The target was the small subunit of an archaeal exodeoxyribonuclease VII. Its site lay along helices, where hydrophobic side chains ran between acidic ones. The binder was a nanobody, numbered here sequentially along its chain. Every structure and outcome that follows was computed by a model, and none was measured at the bench.

Here is the target: MMTMNDKRYTDNIHRIEEIISQLDAGKLPPEEAKKLFGTAKNLIEECEAILNSYSGIIEEMSFVSAGT

And here is the starting nanobody: QVQLQESGGGLVQPGGSLRLSCAASGFYFALASMSWVRQAPGEGREWVSYILPLTGSTYYADSVKGRFTIARDNVKNTLYLLMDSLKSDDTAVYYCARHRLLLLRAPRPSGDAVWGQGTQVTVSS

Predicted starting complex, target first:
């Protein structure tokens, strides 16, 4: 079980997915799209920092190889 | 709409090298998790490599570690797979795939992924 960062990581992932869905729909005004892109970028960088604090190994990646 | 076009496949001798490219459009490429997946004749699909958004971390299947390198060019919206020290077991159709961001919870490549048409890599003695 990951530590106190698990909720922060999960919340960030959900927010990133929402932003990407809005951006990919292509219906946002340019200034809003730029702001949301910047927000998504910051959240992604934060998620990577959280993952790297666990020695750069992501246990969840093993489920991908199990599908073979 | 999401479009992925793979290229760079071909016939190569064992020990040879190839660089695959995947031209992407119709989505914010820099924010997407991307992967390479291959399918050998008569086999299921096998993920090969995975790259996180932006300048993201890279991950490899054990079968290709140390031989293959995944890279992305977020300016040209292009995903690459640099393949070195190729073996006959690497013969397959290679697909570029766009995944949802959820790396830790990403479905298998056949789930939420959008796939290209593939490029054939053949390694023969």
């Amino acid at each position: 079980m990951m530590t106190m960062n698990d909720k922060r990581y999960t919340d960030n992932i959900h927010r990133i997915e929402e932003i990407i869905s809005q951006l990919d729909a292509g219906k946002l005004p340019p200034e809003e799209a730029k702001k949301l892109f910047g927000t998504a970028k910051n959240l992604i960088e934060e998620c990577e920092a959280i993952l790297n604090s666990y020695s750069g190994i992501i246990e969840e990646m093993s489920f991908v190889s199990a599908g073979t | 709409q999401v479009q992925l076009q793979e290229s760079g496949g071909g016939l190569v001798q064992p020990g040879g090298s190839l660089r695959l490219s995947c031209a992407a459009s119709g989505f914010y490429f820099a924010l997407a998790s991307m992967s390479w997946v291959r399918q050998a004749p008569g086999e299921g699909r096998e993920w090969v490599s995975y790259i996180l958004p932006l300048t993201g971390s890279t991950y490899y299947a054990d079968s290709v570690k140390g031989r293959f390198t995944i890279a992305r060019d977020n300016v040209k919206n292009t995903l690459y797979l640099l393949m070195d020290s190729l073996k006959s077991d690497d013969t397959a159709v290679y697909y570029c795939a766009r995944h949802r961001l959820l790396l830790l919870r990403a479905p298998r490549p056949s789930g939420d992924a959008v796939w290209g048409q593939g490029t054939q890599v053949t390694v023969s003695s």

Each variant was made from the best design so far, which we'll call the parent, and compared with it.

## Variant 1

Binding with leucine 31 to aspartate and serine 57 to glycine was predicted to worsen sharply. The binder's Leu31 had nestled against target Ile20, Phe37 and Ala40, while Ser57 made a backbone hydrogen bond to target Glu48. Now no reliable pose emerged. Burying a charge was probably costly, though glycine may also have loosened CDR2.

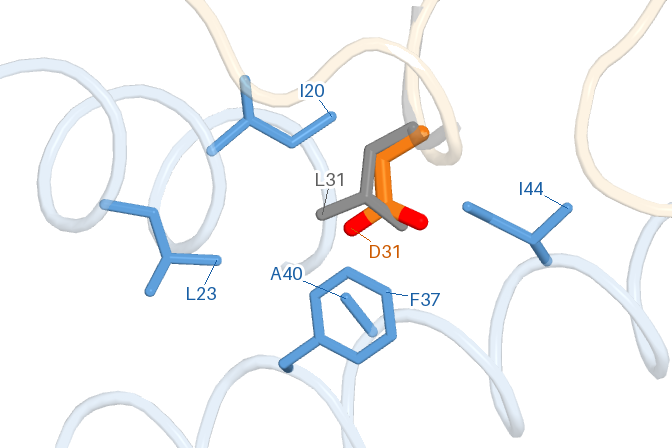
Leucine 31 to aspartate, overlaid on the parent's pose, with the old side chain gray, the new orange, and target residues including Ile20 and Phe37 blue. The close-ups each come from a single predicted structure, whose polar contacts are dashed; the text counts only contacts that most of the models share.

## Variant 2

When tyrosine 28 to leucine, leucine 31 to phenylalanine and tyrosine 59 to phenylalanine were introduced, the modelled complex was far weaker, its arrangement uncertain. Both edited CDR1 residues had leaned on target Phe37, and Tyr59 on target Ile58. Perhaps the ring crowded position 31, but no edit was isolated.

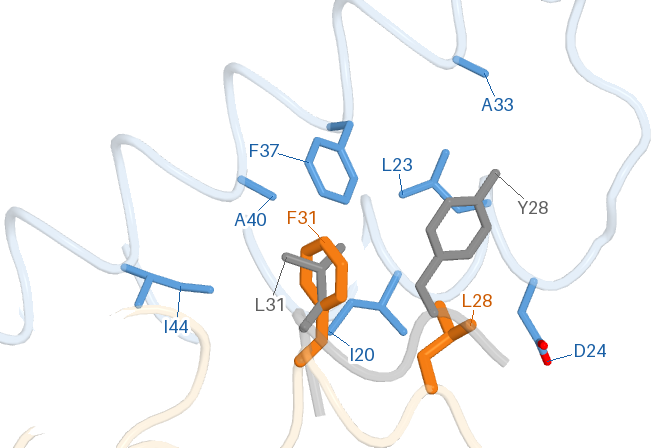
Tyrosine 28 to leucine and leucine 31 to phenylalanine, near target Leu23 and Phe37.

## Variant 3

The binder was modified through tyrosine 28 to threonine and leucine 101 to arginine, and its predicted affinity rose. Thr28 gave up target Leu23, kept Phe37 and added a hydrogen bond to Asp24. Arg101 left target Ile16 and only grazed Glu17, but in the shifted pose binder Leu102 picked up Ile16 and a backbone hydrogen bond to Glu17. Either edit might have helped, and both were carried forward.

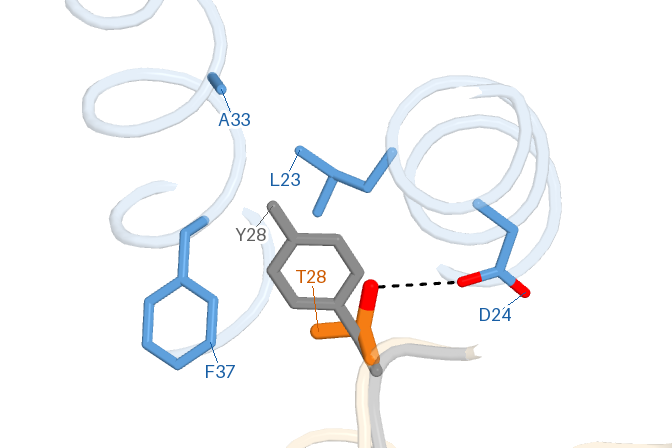
Tyrosine 28 to threonine, beside target Leu23, Asp24 and Phe37.

## Variant 4

Binding with proline 53 to tyrosine and leucine 104 to glutamine worsened greatly in the prediction, leaving no trustworthy pose. Pro53 had rested on target Ile44, and Leu104 among target Tyr9, Ile13, Cys47 and Leu51. A polar amide plausibly suited that greasy patch poorly, and tyrosine may have distorted CDR2.

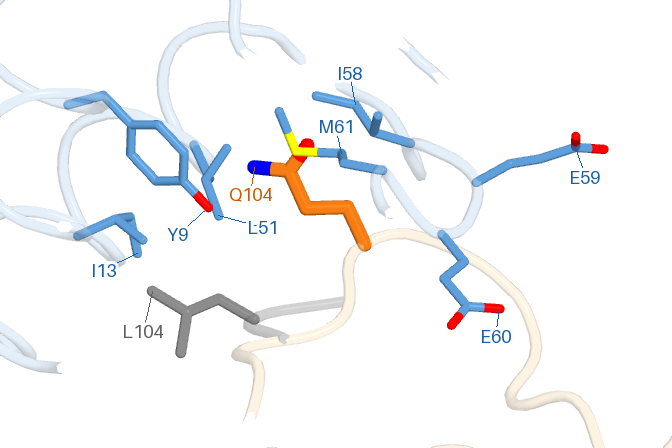
Leucine 104 to glutamine on the parent's pose, near target Tyr9, Ile13 and Leu51.

## Variant 5

When threonine 28 to asparagine, leucine 104 to phenylalanine and arginine 105 to isoleucine came in, the computed complex was weaker. Phe104 reached further, to target Ile44 and Met61, and Ile105 kept target Leu51. But Asn28 lost the hydrogen bonds to target Asp24, and binder Leu31 slid off target Ile20 and Phe37. Losses in CDR1 seemingly outweighed gains in CDR3.

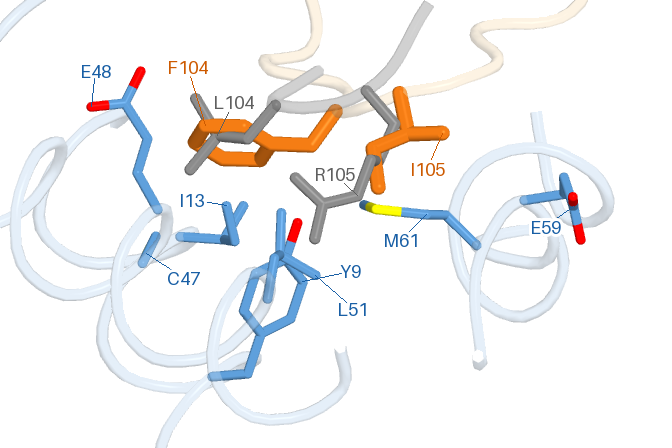
Leucine 104 to phenylalanine and arginine 105 to isoleucine, near target Tyr9, Leu51 and Met61.

## Variant 6

We come to phenylalanine 27 to tryptophan and arginine 108 to lysine, with which predicted affinity fell steeply. The old side chains had merely brushed target Asp24 and Phe63, respectively, yet the model could no longer place the binder confidently. The contacts don't explain this one.

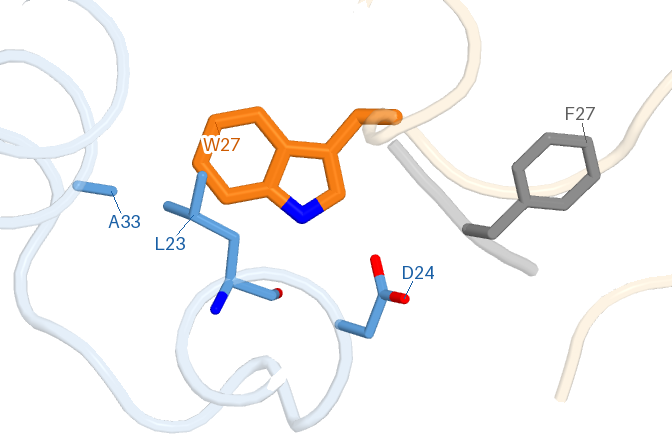
Phenylalanine 27 to tryptophan on the parent's pose, near target Leu23 and Asp24.

## Variant 7

Binding with arginine 108 to glutamate was predicted to worsen. The faint contact with target Phe63 disappeared, and the pose moved. Adding negative charge against an acidic target may have mattered more than that contact.

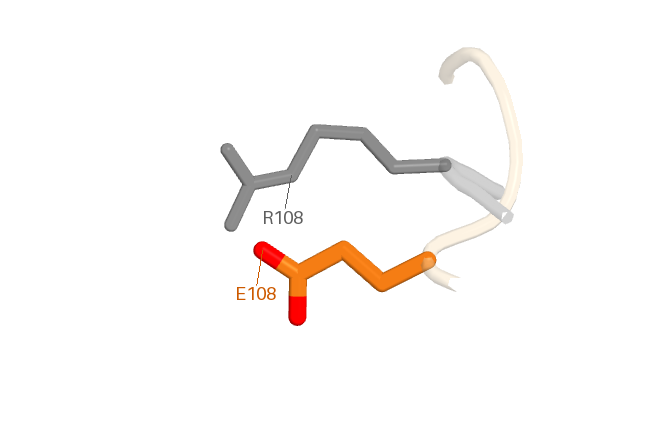
Arginine 108 to glutamate, with the parent overlaid on the new pose and no target residue close enough to draw.

## Variant 8

When arginine 101 to isoleucine, leucine 103 to proline and glycine 111 to serine were introduced, the modelled complex was much weaker and lacked a dependable pose. Arg101 had lain at the edge of target Glu17, while the other two had no lasting contacts. Lost charge or an altered CDR3 backbone could have been responsible.

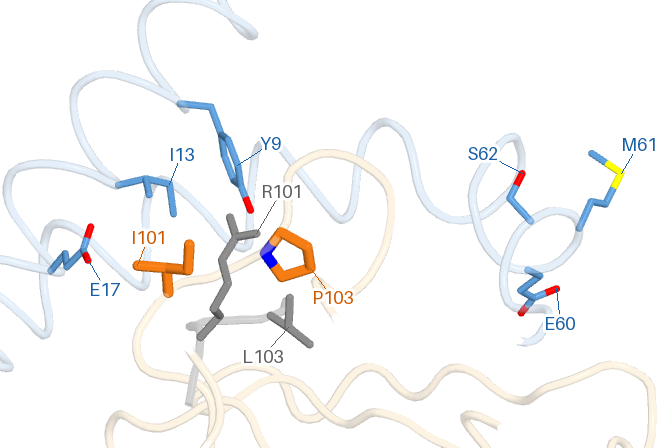
Arginine 101 to isoleucine and leucine 103 to proline, near target Ile13 and Glu17.

## Variant 9

Through arginine 105 to asparagine and aspartate 112 to proline, the binder's expected affinity dropped a long way, and its placement became doubtful. Arg105 had lain against target Leu51, which a shorter side chain might miss. Asp112 had no steady target partner, so any harm from proline presumably came through loop shape.

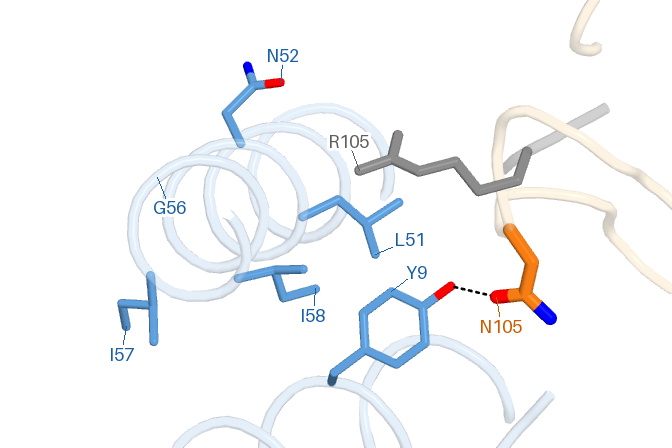
Arginine 105 to asparagine, near target Leu51 and Asn52.

## Variant 10

Binding with arginine 101 to isoleucine and arginine 108 to glutamate worsened in the model. The arginines had only skimmed target Glu17 and Phe63, but no convincing pose remained. Since the glutamate edit alone had preserved a pose, Arg101 probably helped seat the binder.

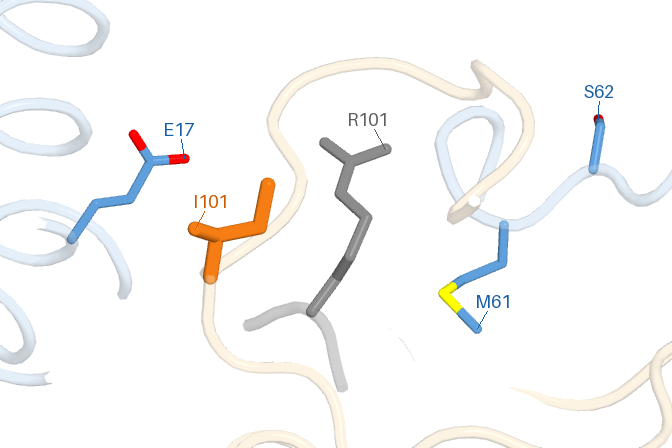
Arginine 101 to isoleucine, near target Glu17, Met61 and Ser62.

## Variant 11

When leucine 52 to valine, leucine 102 to phenylalanine and alanine 106 to proline were introduced, the predicted complex was tighter. As the pose shifted, Phe102 traded target Ile13 for Ile20 and Ile44 while keeping Ile16 and Glu17. Val52 touched the target lightly and Pro106 had no steady contact. A ring bridging the helices is a tempting explanation, but it wasn't tested alone. All three edits entered the parent.

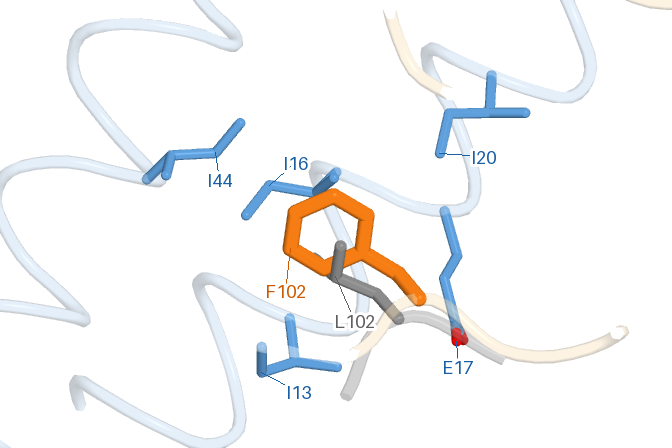
Leucine 102 to phenylalanine, among target Ile16, Ile20 and Ile44.

## Variant 12

The binder was modified through arginine 101 to phenylalanine, and its computed affinity fell. In this parent, Arg101 formed a salt bridge with target Glu17, which the neutral ring scarcely reached. This single edit suggested that the position needed charge more than bulk.

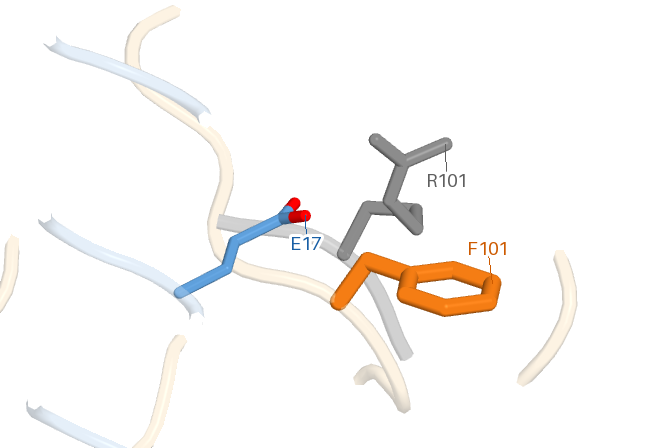
Arginine 101 to phenylalanine, beside target Glu17.

## Variant 13

Binding with threonine 28 to tyrosine was predicted to improve, and this return to the starting residue was kept. Tyrosine retained target Leu23, Phe37 and the backbone hydrogen bond to Asp24, but gave up threonine's other hydrogen bonds. Elsewhere, binder Leu54 reached target Phe37, and binder Arg105 formed a salt bridge with target Glu48. Aromatic packing may have been worth more than the lost bonds, hinting that variant 3 owed its gain to Arg101.

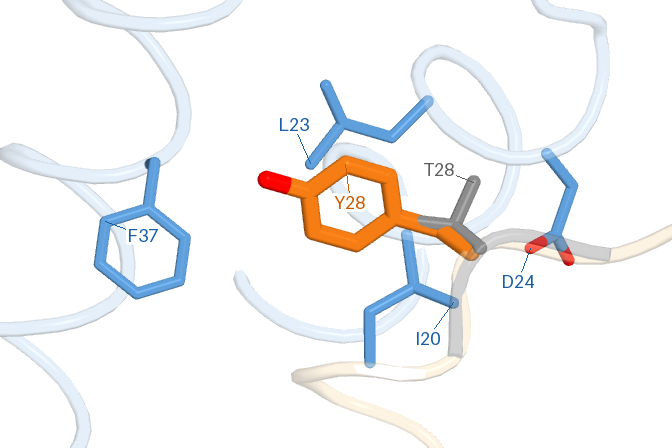
Threonine 28 to tyrosine, beside target Leu23, Asp24 and Phe37.

## Variant 14

When phenylalanine 27 to isoleucine and phenylalanine 102 to arginine came in, the modelled complex was far weaker, with no credible pose. Phe27 had hardly met target Asp24, whereas Phe102 sat among target Ile16, Ile20 and Ile44. A charge there was probably unwelcome, although a cost at position 27 couldn't be excluded.

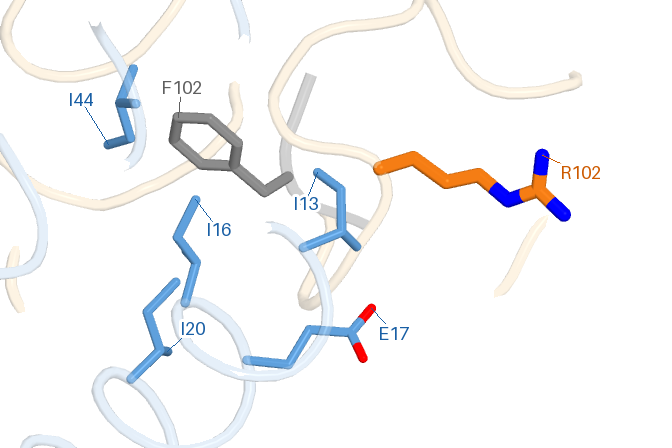
Phenylalanine 102 to arginine, among target Ile16, Ile20 and Ile44.

## Variant 15

Through arginine 101 to phenylalanine and phenylalanine 102 to leucine, predicted affinity fell heavily, and the pose became unreliable. The edits removed both the charge paired with target Glu17 and the ring spanning the target's isoleucines. The first edit alone had done less harm in an earlier parent, suggesting that the ring mattered too.

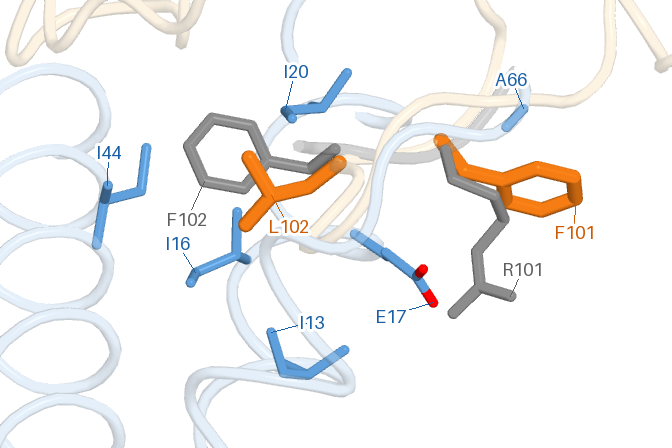
Arginine 101 to phenylalanine and phenylalanine 102 to leucine, near target Glu17, Ile20 and Ile44.

## Variant 16

Binding with leucine 54 to isoleucine and histidine 99 to phenylalanine improved in the prediction, and both edits stayed. Ile54 covered target Phe37, Lys41 and Ile44 just as leucine had, and position 99 still had no steady contact. Nearby, binder Thr55 gained target Glu45 and a hydrogen bond to Glu48, though binder Arg105 lost its salt bridge. Either edit may have subtly reseated the loops.

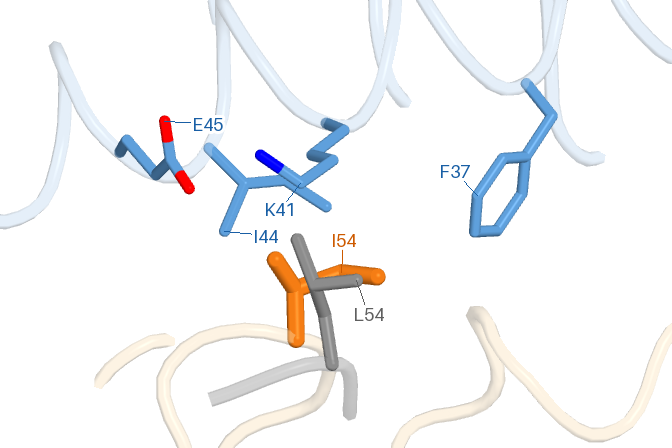
Leucine 54 to isoleucine, against target Phe37, Lys41 and Ile44.

## The design and its interface

Variant 16 was the best overall, with a confidently modelled interface and predicted binding far better than the start's.

Here is its sequence: QVQLQESGGGLVQPGGSLRLSCAASGFYFALASMSWVRQAPGEGREWVSYIVPITGSTYYADSVKGRFTIARDNVKNTLYLLMDSLKSDDTAVYYCARFRRFLLRPPRPSGDAVWGQGTQVTVSS

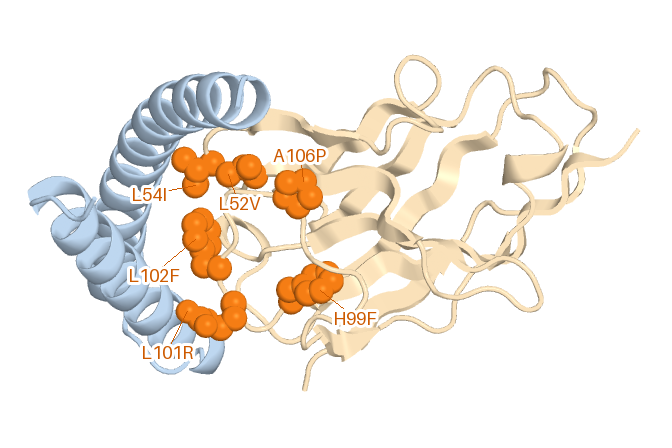
The whole final complex, with the target pale blue, the binder pale orange, and side chains differing from the start as orange spheres.

So what did this target want? The predictions favored a hydrophobic core of binder residues: tyrosine at 28 against target Leu23 and Phe37, leucine at 31 against target Ile20 and Phe37, a branched aliphatic side chain at 54 over target Ile44, phenylalanine at 102 between the helices, and leucine at 104 by target Tyr9 and Leu51.

Around that core, they favored partners for the target's acids, with binder Arg98 and Arg101 pairing with Asp24 and Glu17, and binder Thr55 and Ser57 hydrogen bonding to Glu48. They disfavored variants that put charged or polar groups at binder positions 31, 102 or 104, or that replaced Phe27 or the arginines at 101, 105 and 108. Most of those warnings came from combined edits, and only Arg101 and Arg108 were shown individually to matter in the model.